# Reading a Nanobody Interface, One Trial at a Time

## What is the target?

The target is a toxin of the RelE/ParE family from Flavobacteriales, the toxic half of a type II toxin-antitoxin system. The sequence may be a single domain of the full protein. The binder is a nanobody, numbered sequentially along the chain shown. Both the structures and the outcomes here are computed, not measured, so every statement about binding is a prediction.

Target sequence: MEYFIEISEEAKANIEEALNYYSVISTSLKDRFEAELSKSIDLLSKNPLQHQIRYRKIRIAFTSVFPYGIHYIVENEYVYIFNILHTKRFFK

Starting binder sequence: QVQLQESGGGLVQAGGSLRLSCAASGRTIYISAMGWFRQAPGKEREFVATISWSGGRTYYTDSVKGRFTISRDNAKNTVYLQMNSLKPDDTAVYYCAAAESPRRDLPLEEAYDYWGQGTQVTVSS

Predicted complex (target, then binder):
């Protein structure tokens, strides 16, 4: 069963920051990051419950090639993505 | 910041088939649905079909059910409208549209944030 994805304004800002960062390095790196992130979000629409709850219903799905975590909750048929954070900046 | 480009329109005889494509470019990561509307000469633009990324849901107007199929590629950048058993009444300019919001009523025009320029489909009898 597939879920509806909602991306918060804060998560959109996180995405834009990351896209800008990679675009300064190269257009091809930015394009690859965007494609990989899109794949990760699509997988969440299909199987969001496979990731363990980390803190107060919050789950984290890590991107495979790039060092980012997708922070989300699942309620009913919705996946609410609140943040997309660089793993080194998020982990203490 | 999304651009939509339709292709695949043309002239076809009644009973024939045609496949429309719509390619999205630009900041496509936020797109949650893409669909097709059409406008016949002298008529208001009307909903044809849409596919949602979330929920895997497809929607069709009644007059095309069983004849038209909407689908998307795995990369989420292109949607297709396979049109079978075409009738003269299907003659219209077909517009691709894209929405960012997953919670809007997708058959409604106001759910869509981006629009293509349209491709002409003409079905002769």
């Amino acid at each position: 069963m597939e879920y509806f994805i909602e991306i918060s304004e804060e998560a959109k800002a996180n995405i834009e920051e990351a896209l800008n960062y990679y675009s300064v390095i190269s257009t091809s790196l930015k394009d690859r990051f965007e494609a990989e992130l899109s794949k990760s979000i699509d997988l969440l629409s299909k199987n969001p419950l496979q990731h363990q709850i980390r803190y107060r219903k919050i789950r984290i799905a890590f991107t495979s090639v790039f060092p980012y975590g997708i922070h989300y909750i699942v309620e009913n048929e919705y996946v609410y993505i609140f943040n997309i954070l660089h793993t080194k900046r998020f982990f203490k | 910041q999304v651009q939509l480009q339709e292709s695949g329109g043309g002239l076809v005889q009644a009973g024939g088939s045609l496949r429309l494509s719509c390619a999205a470019s630009g900041r496509t990561i936020y797109i949650s649905a893409m669909g097709w509307f059409r406008q016949a000469p002298g008529k208001e633009r009307e909903f044809v079909a849409t596919i949602s990324w979330s929920g895997g849901r497809t929607y069709y107007t009644d007059s095309v059910k069983g004849r038209f199929t909407i689908s998307r590629d795995n990369a989420k950048n292109t949607v297709y409208l396979q049109m079978n058993s075409l009738k003269p009444d299907d003659t219209a300019v077909y517009y691709c549209a894209a929405a960012e919001s997953p919670r809007r009523d997708l058959p409604l025009e106001e759910a869509y944030d981006y629009w293509g320029q349209g491709t002409q489909v003409t079905v002769s009898s």

## Where does the binder sit?

The site combines helices, carrying target residues such as K12, I15, E16, L19, E34, L37 and D42, with strand residues F4, I5, E6, Y78 and Y80. E2, Y3 and E77 lie in loops. Greasy side chains sit among many acidic ones.

In the starting model, binder CDR1 meets the helices: R27 forms a salt bridge with E16, I29 rests on I15, E34 and L37, and Y30 contacts K12, I15 and E16. In CDR2, S54 and R57 touch F4, R57 pairs with E77, and the backbone of G56 hydrogen-bonds to E2. In CDR3, P102 covers I5 and E6.

Each trial applies its substitutions to the baseline, the best design so far. A variant predicted to be better becomes the new baseline; otherwise the baseline stays.

## Trial 1: positions 29 and 32

What happens to the starting design with I to L at position 29 and S to R at position 32, both in CDR1?

Prediction: the pair is predicted to boost binding, and both substitutions enter the baseline. I29 touches target I15, E34 and L37; L29 touches I15 and S38. S32 has no lasting contact, whereas R32 lies against I5. Unchanged R27 adds a salt bridge with E34. The longer side chain at 32 probably helps by reaching the target, though the two substitutions are not separated.

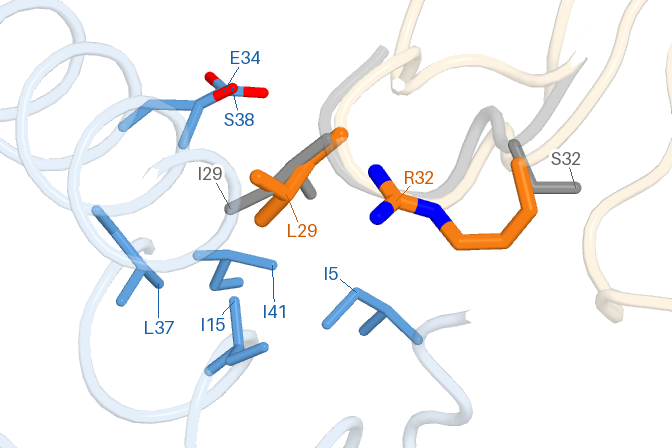
Close-up of I to L at 29 and S to R at 32, with the old side chains gray, the new ones orange, and target residues I5, I15, E34, L37, S38 and I41 blue. Each close-up shows one of several predicted models, with close polar atoms joined by dashes; the text follows the consensus of the predictions, so the two can differ.

## Trial 2: positions 30 and 32

Can CDR1 take Y to S at position 30 together with R to S at position 32?

Prediction: binding is much weaker, and the baseline stays. In the baseline, Y30 hydrogen-bonds to E16 and to the backbone of K12 while resting on K12, I15 and E16; R32 touches I5. With both serines, the model no longer places the binder reliably. Serine is much smaller than either residue it replaces, so lost contact area is a likely cause, shared between the two positions.

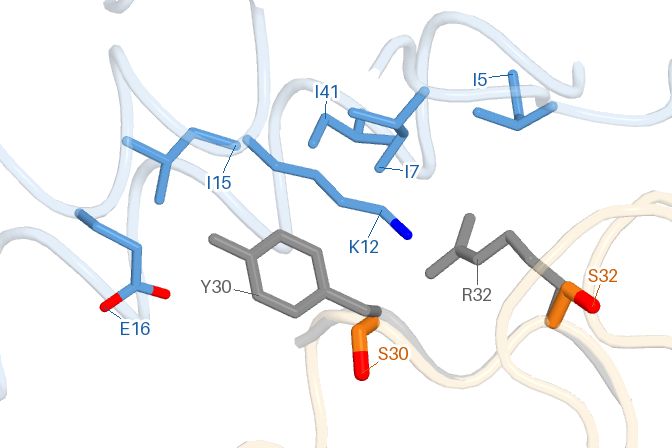
Close-up of Y to S at 30 and R to S at 32, laid onto the earlier design's pose, near target residues I5, K12, I15 and E16.

## Trial 3: positions 30 and 54

What follows from Y to T at position 30 in CDR1 and S to N at position 54 in CDR2?

Prediction: these substitutions strongly diminish binding, so neither is kept. The baseline's Y30 contacts with K12, I15 and E16 are at stake, as is S54, which touches and hydrogen-bonds to E2. No dependable arrangement replaces them. Threonine keeps a hydroxyl but lacks the aromatic ring, which may matter here; the part played by N54 is unresolved.

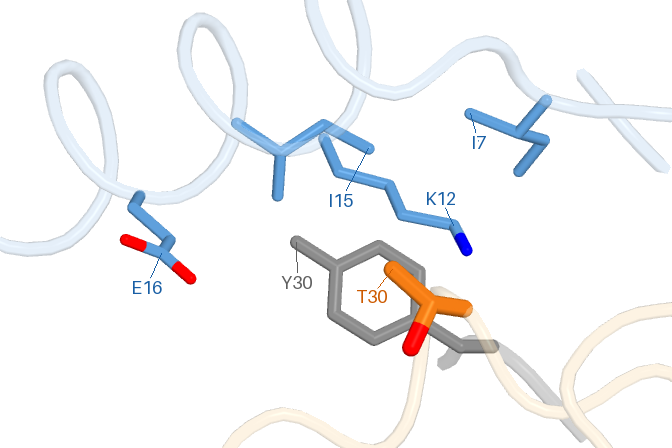
Close-up of Y to T at 30, with target residues I7, K12, I15 and E16.

## Trial 4: positions 32 and 56

How does the baseline respond to R to N at position 32 and G to K at position 56?

Prediction: far weaker binding, with the baseline unchanged. Before the trial, R32 lies on I5, and G56 in CDR2 uses its backbone to hydrogen-bond to E2. Afterwards, neither contact can be modelled with confidence. A lysine near acidic E2 might look attractive by charge, so the contacts alone do not explain the size of the loss.

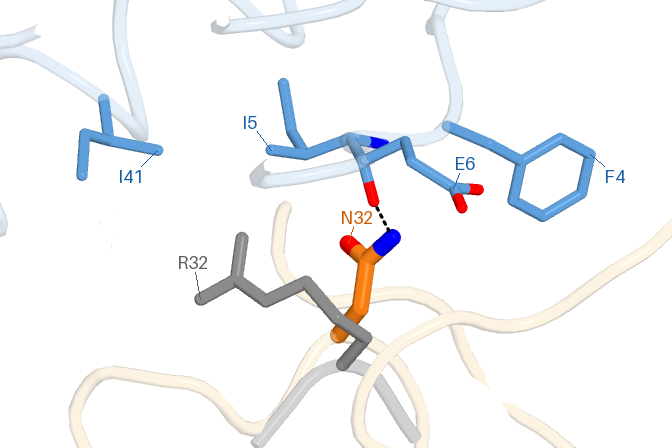
Close-up of R to N at 32, with target residues F4, I5, E6 and I41.

## Trial 5: positions 27, 55 and 57

What if three positions turn acidic: R to E at 27, G to E at 55 and R to E at 57?

Prediction: binding drops sharply, and none of the three is carried forward. R27 bridges to E16 and E34 and touches L19. R57 bridges to E77, rests on F4 and hydrogen-bonds to the backbone of E2, while G55 only grazes E2. The variant has no trustworthy pose. Acidic side chains facing acidic target residues should repel, a likely reason for the loss, although the trial cannot rank the three positions.

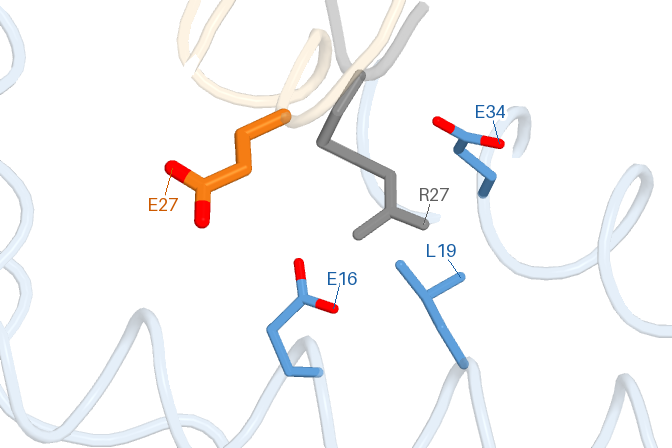
Close-up of R to E at 27, with target residues E16, L19 and E34.

## Trial 6: positions 27 and 55

Would uncharged side chains do instead, with R to I at position 27 and G to N at position 55?

Prediction: no, predicted binding is again much weaker, and the baseline holds. The contacts in question are R27's salt bridges with E16 and E34, its contact with L19, and G55's slight approach to E2. The model loses its grip on the whole interface. Isoleucine could still meet L19 but cannot pair with the two glutamates, which probably contributes.

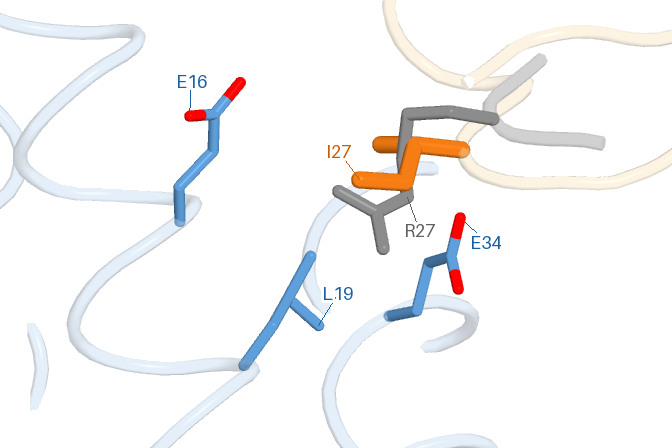
Close-up of R to I at 27, with target residues E16, L19 and E34.

## Trial 7: positions 30 and 54

Does a positive charge serve at position 30, in Y to K, when combined with S to G at position 54?

Prediction: the combination is predicted to diminish binding severely, and it is dropped. Y30 joins K12, I15 and E16, and S54 hydrogen-bonds to E2; neither set of contacts survives in a confident model. Lysine could in principle pair with E16, but it would also sit near K12, a like charge that may work against it. G54 removes a side chain, so blame remains shared.

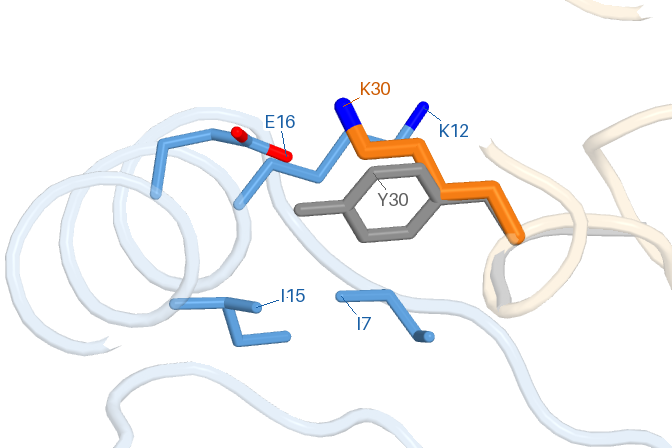
Close-up of Y to K at 30, laid onto the earlier design's pose, with target residues I7, K12, I15 and E16.

## Trial 8: positions 30, 32 and 54

What do Y to D at position 30, R to P at position 32 and S to A at position 54 do together?

Prediction: a large loss of binding, leaving the baseline as it is. The changes affect Y30's contacts with K12, I15 and E16, R32's contact with I5, and S54's hydrogen bond to E2. The predicted complex becomes unreliable. D30 could attract K12 but would face E16 with the same charge, a plausible part of the problem.

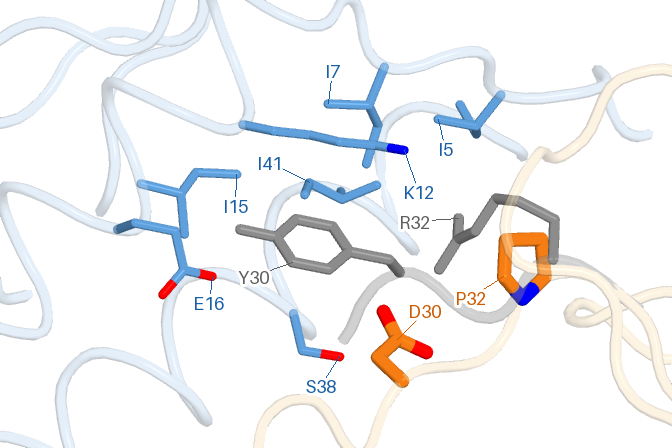
Close-up of Y to D at 30 and R to P at 32, laid onto the earlier design's pose, near target residues I5, K12, I15, E16 and S38.

## Trial 9: positions 30, 54 and 56

Does Y to K at position 30 fare differently alongside S to V at position 54 and G to S at position 56?

Prediction: it does not; binding is far weaker and the baseline remains. Y30's contacts with K12, I15 and E16, S54's hydrogen bond to E2 and G56's backbone hydrogen bond to E2 all lack a confident counterpart in the variant. Valine cannot make the side-chain hydrogen bond that serine makes, which may add to the loss, but no single substitution is isolated.

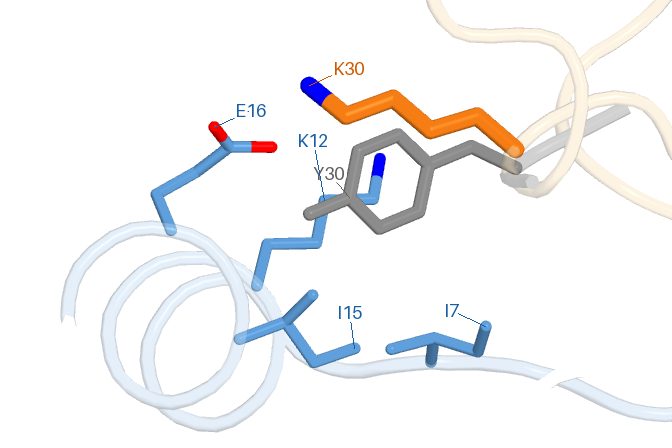
Close-up of Y to K at 30, laid onto the earlier design's pose, with target residues I7, K12, I15 and E16.

## Trial 10: positions 53, 55 and 103

What changes with three lysines: W to K at 53 and G to K at 55 in CDR2, and R to K at 103 in CDR3?

Prediction: binding is stronger, and all three lysines join the baseline. W53 and R103 have no lasting contact beforehand, and G55 only brushes E2. Now K53 bridges to D42. K55 bridges to E77, touches E2, Y3 and F4, and hydrogen-bonds with E2 through both its backbone and its side chain. K103 reaches Y78 and Y80, with a hydrogen bond to Y80. R32 also gains a salt bridge with D42, though R27 now lies close to like-charged K30. Positive charge beside acidic residues likely helps, but the credit is shared.

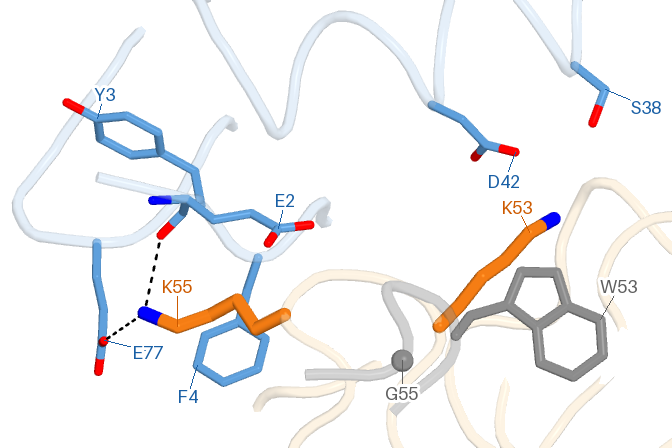
Close-up of W to K at 53 and G to K at 55, with the old binder laid onto the new pose, near target residues E2, Y3, F4, S38, D42 and E77.

## Trial 11: positions 26 and 111

Can substitutions at the edge of the interface matter, here G to Y at position 26 and A to G at position 111?

Prediction: this pair is predicted to boost binding, and both changes are kept. The contacts offer little explanation. G26 comes only faintly near E34, Y26 has no lasting contact, and position 111 has none before or after. Elsewhere, L29 gains contact with L37, while K103 loses Y80 but keeps Y78. How the two substitutions produce the gain is unclear.

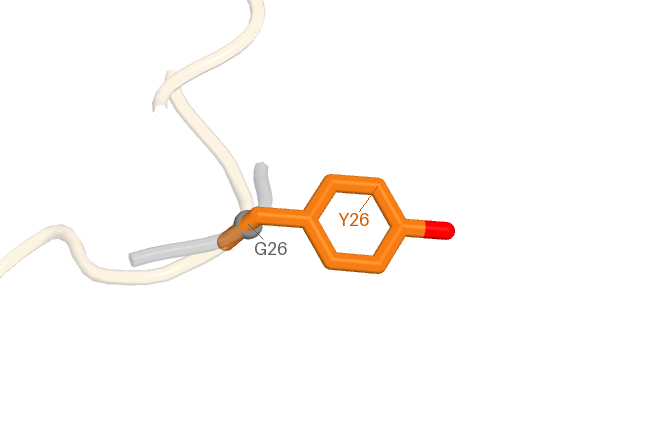
Close-up of G to Y at 26, with no target residue close enough to be drawn.

## Trial 12: positions 27 and 55

Are R to Y at position 27 and K to R at position 55 acceptable replacements?

Prediction: binding falls heavily, and the baseline is retained. R27 holds E16 and E34 by salt bridges and rests on L19; K55 holds E2 and E77 and touches Y3 and F4. The variant gives no reliable pose. Tyrosine lacks arginine's positive charge, a probable handicap at 27. R55 keeps the charge, so its effect is harder to judge.

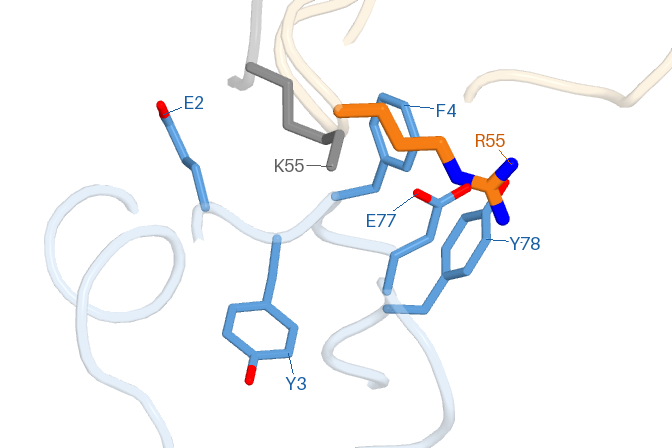
Close-up of K to R at 55, laid onto the earlier design's pose, with target residues E2, Y3, F4, E77 and Y78.

## Trial 13: positions 55 and 101

What is the balance when K to L at position 55 accompanies S to R at position 101?

Prediction: much weaker binding, so the baseline stays, although this time the contacts can be compared. L55 still touches E2, Y3 and F4 but loses K55's hydrogen bonds to E2 and its salt bridge with E77. S101 trades a hydrogen bond to E6 for R101's salt bridges with E6 and E9. Contacts from S52 to F4, S54 to E2 and E100 to K12 also vanish. Losing the charge at 55 probably hurts, and the new salt bridges at 101 do not make up for the total.

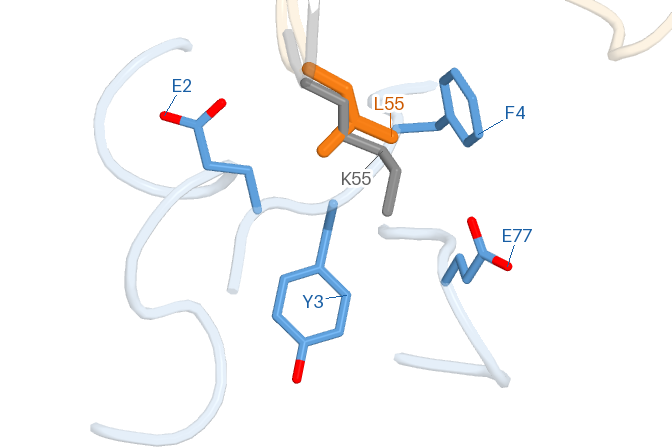
Close-up of K to L at 55, with target residues E2, Y3, F4 and E77.

## Trial 14: positions 27, 29 and 30

How does CDR1 cope with R to L at 27, L to R at 29 and Y to F at 30?

Prediction: the trio greatly diminishes binding and is not adopted. The baseline has R27 on E16, E34 and L19, L29 against I15, E34, L37 and S38, and Y30 on K12, I15 and E16. None of this is confidently reproduced. F30 keeps the ring but lacks the hydroxyl, so it cannot make tyrosine's side-chain hydrogen bonds; that may contribute alongside the other two changes.

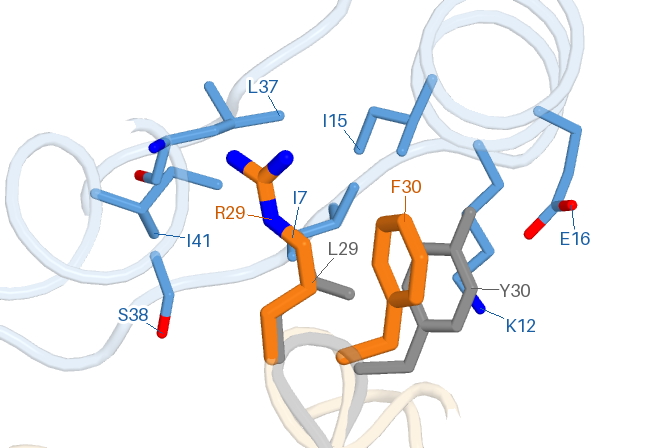
Close-up of L to R at 29 and Y to F at 30, laid onto the earlier design's pose, near target residues K12, I15, E16, L37 and S38.

## Trial 15: positions 55 and 103

What becomes of the interface with K to D at position 55 and K to R at position 103?

Prediction: binding is far weaker, and both lysines remain in the baseline. D55 keeps the backbone hydrogen bond to E2 and some contact with that residue, but loses Y3, F4 and the salt bridge with E77. R103 no longer holds Y78. Contacts from S52 and R57 to F4, and from S54 to E2, disappear too. A negative charge at 55, close to E2 and E77, is a likely source of trouble.

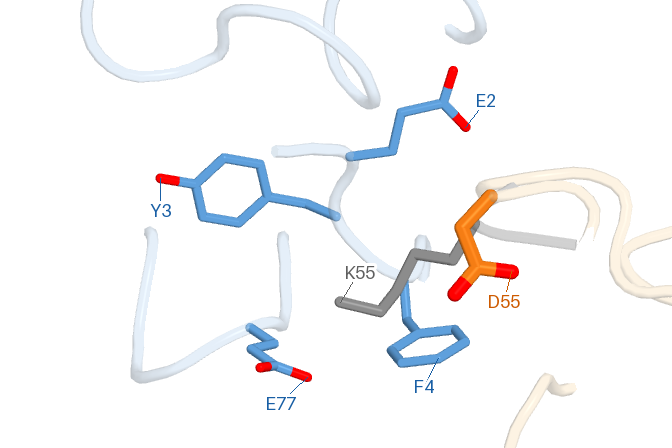
Close-up of K to D at 55, with target residues E2, Y3, F4 and E77.

## Trial 16: positions 32, 53 and 55

What if K to W at 53 and K to G at 55 restore the starting residues, while R to D is made at 32?

Prediction: predicted binding is much weaker, and the baseline is unchanged. K55 brings its contacts with E2, Y3, F4 and E77, R32 lies on I5, and K53 only skims S38 and D42. The variant's pose is not dependable. Glycine has no side chain to replace K55's salt bridge, a likely factor, but D32 changes at the same time.

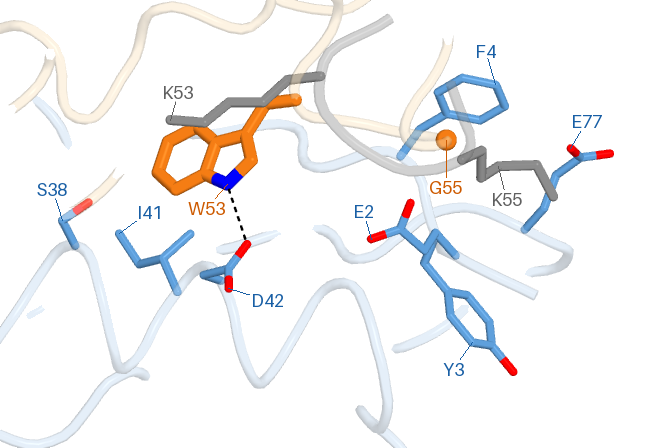
Close-up of K to W at 53 and K to G at 55, near target residues E2, Y3, F4, S38, D42 and E77.

## Trial 17: positions 32, 100 and 103

Do aromatic residues suit this site, with R to F at 32 and E to F at 100, plus K to N at 103?

Prediction: the set causes a large drop in binding and is left out of the baseline. R32 touches I5, K103 touches Y78, and E100 in CDR3 forms a salt bridge with K12 despite lying near like-charged E9. No confident model retains them. F100 cannot form that salt bridge, which may be part of the cost.

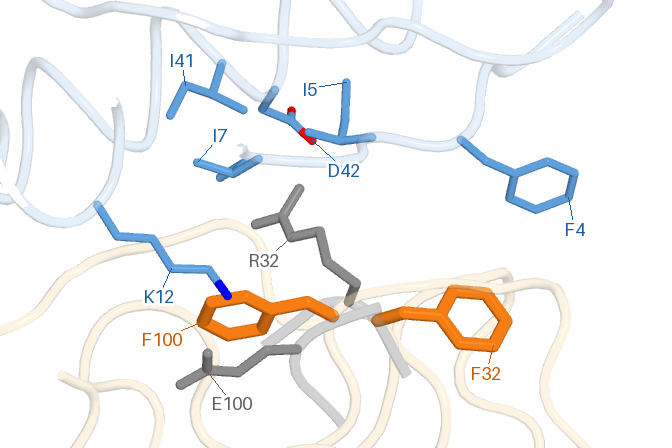
Close-up of R to F at 32 and E to F at 100, near target residues F4, I5, K12, I41 and D42.

## Trial 18: positions 27, 30 and 55

Can close relatives stand in at two positions, R to K at 27 and Y to W at 30, beside K to F at 55?

Prediction: the answer is a severe loss of binding, and the baseline stands. The affected contacts are R27 with E16, E34 and L19, Y30 with K12, I15 and E16, and K55 with E2, Y3, F4 and E77. The model finds no firm pose. F55 lacks the charge that pairs with E77, a probable weakness; K27 and W30 cannot be judged separately.

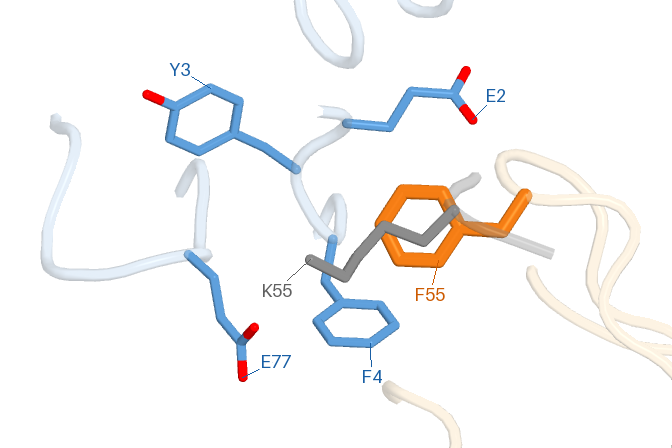
Close-up of K to F at 55, with target residues E2, Y3, F4 and E77.

## Trial 19: positions 28, 54 and 55

What do T to I at position 28, S to N at position 54 and K to N at position 55 bring?

Prediction: binding is much weaker, and the baseline is kept. I28, like T28, makes only marginal contact. N54 gives up E2 and the backbone of Y3 for F4, a hydrogen bond to the backbone of I5, and a backbone hydrogen bond to S45. N55 keeps only its contact with E2. S52 and R57 lose F4, and E100 loses K12. Asparagine is uncharged, so losing K55's salt bridge with E77 likely outweighs what N54 gains.

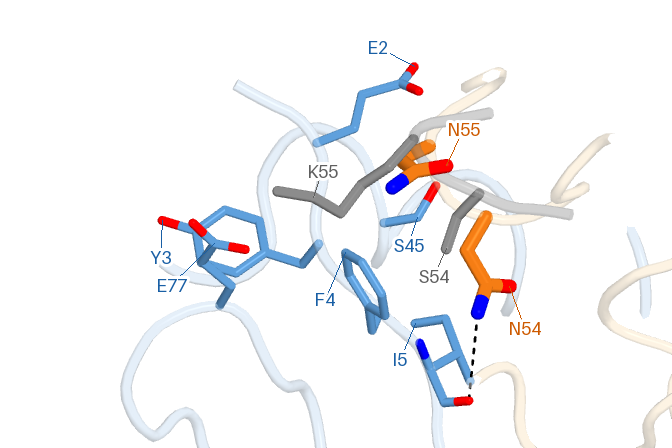
Close-up of S to N at 54 and K to N at 55, with target residues E2, Y3, F4, I5, S45 and E77.

## Which design is best overall?

The best design is the baseline set in trial 11. It carries L29, R32, K53, K55, K103, Y26 and G111, and its predicted binding is far stronger than the starting design's.

Final binder sequence: QVQLQESGGGLVQAGGSLRLSCAASYRTLYIRAMGWFRQAPGKEREFVATISKSKGRTYYTDSVKGRFTISRDNAKNTVYLQMNSLKPDDTAVYYCAAAESPKRDLPLEEGYDYWGQGTQVTVSS

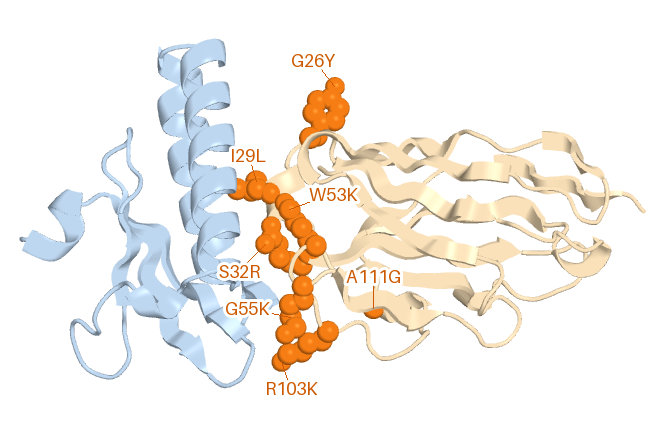
The whole final complex, with the target pale blue, the binder pale orange, and the side chains that differ from the start shown as orange spheres.

## What does this target want from a binder?

The predictions favor positive charge where the target is acidic. At position 27, arginine serves E16 and E34; variants with E, I, Y, L or K all do much worse, always alongside other substitutions. At position 55, lysine serves E2 and E77. Variants with R, L, D, G, F or N there lose heavily, so charge appears useful but may not be sufficient, since arginine also fails in company. R57, which pairs with E77, is best kept away from acidic replacements.

They also favor tyrosine at position 30, against K12, I15 and E16. S, T, K, D, F and W all appear in losing variants, which suggests that ring and hydroxyl both matter, though none is tested alone. Leucine at 29 suits the greasy patch around I15 and L37. Arginine at 32 reaches I5, and S, N, P, D and F bring no gain there.

Smaller roles deserve care. S54 and G56 sit beside E2, and every variant changing them is predicted to be much weaker. In CDR3, E100 pairs with K12, S101 hydrogen-bonds to E6, K103 touches Y78, and P102, never varied, covers F4, I5, E6 and Y78. The benefit of Y26 and G111 remains unexplained.

What to avoid, on these predictions, is acid facing the target's glutamates, loss of the aromatic residue at 30, and counting salt bridges in isolation: R101 gains two in a variant that is still far weaker. Because most losing trials combine substitutions and many lack a reliable pose, these are preferences to test one position at a time, not settled rules.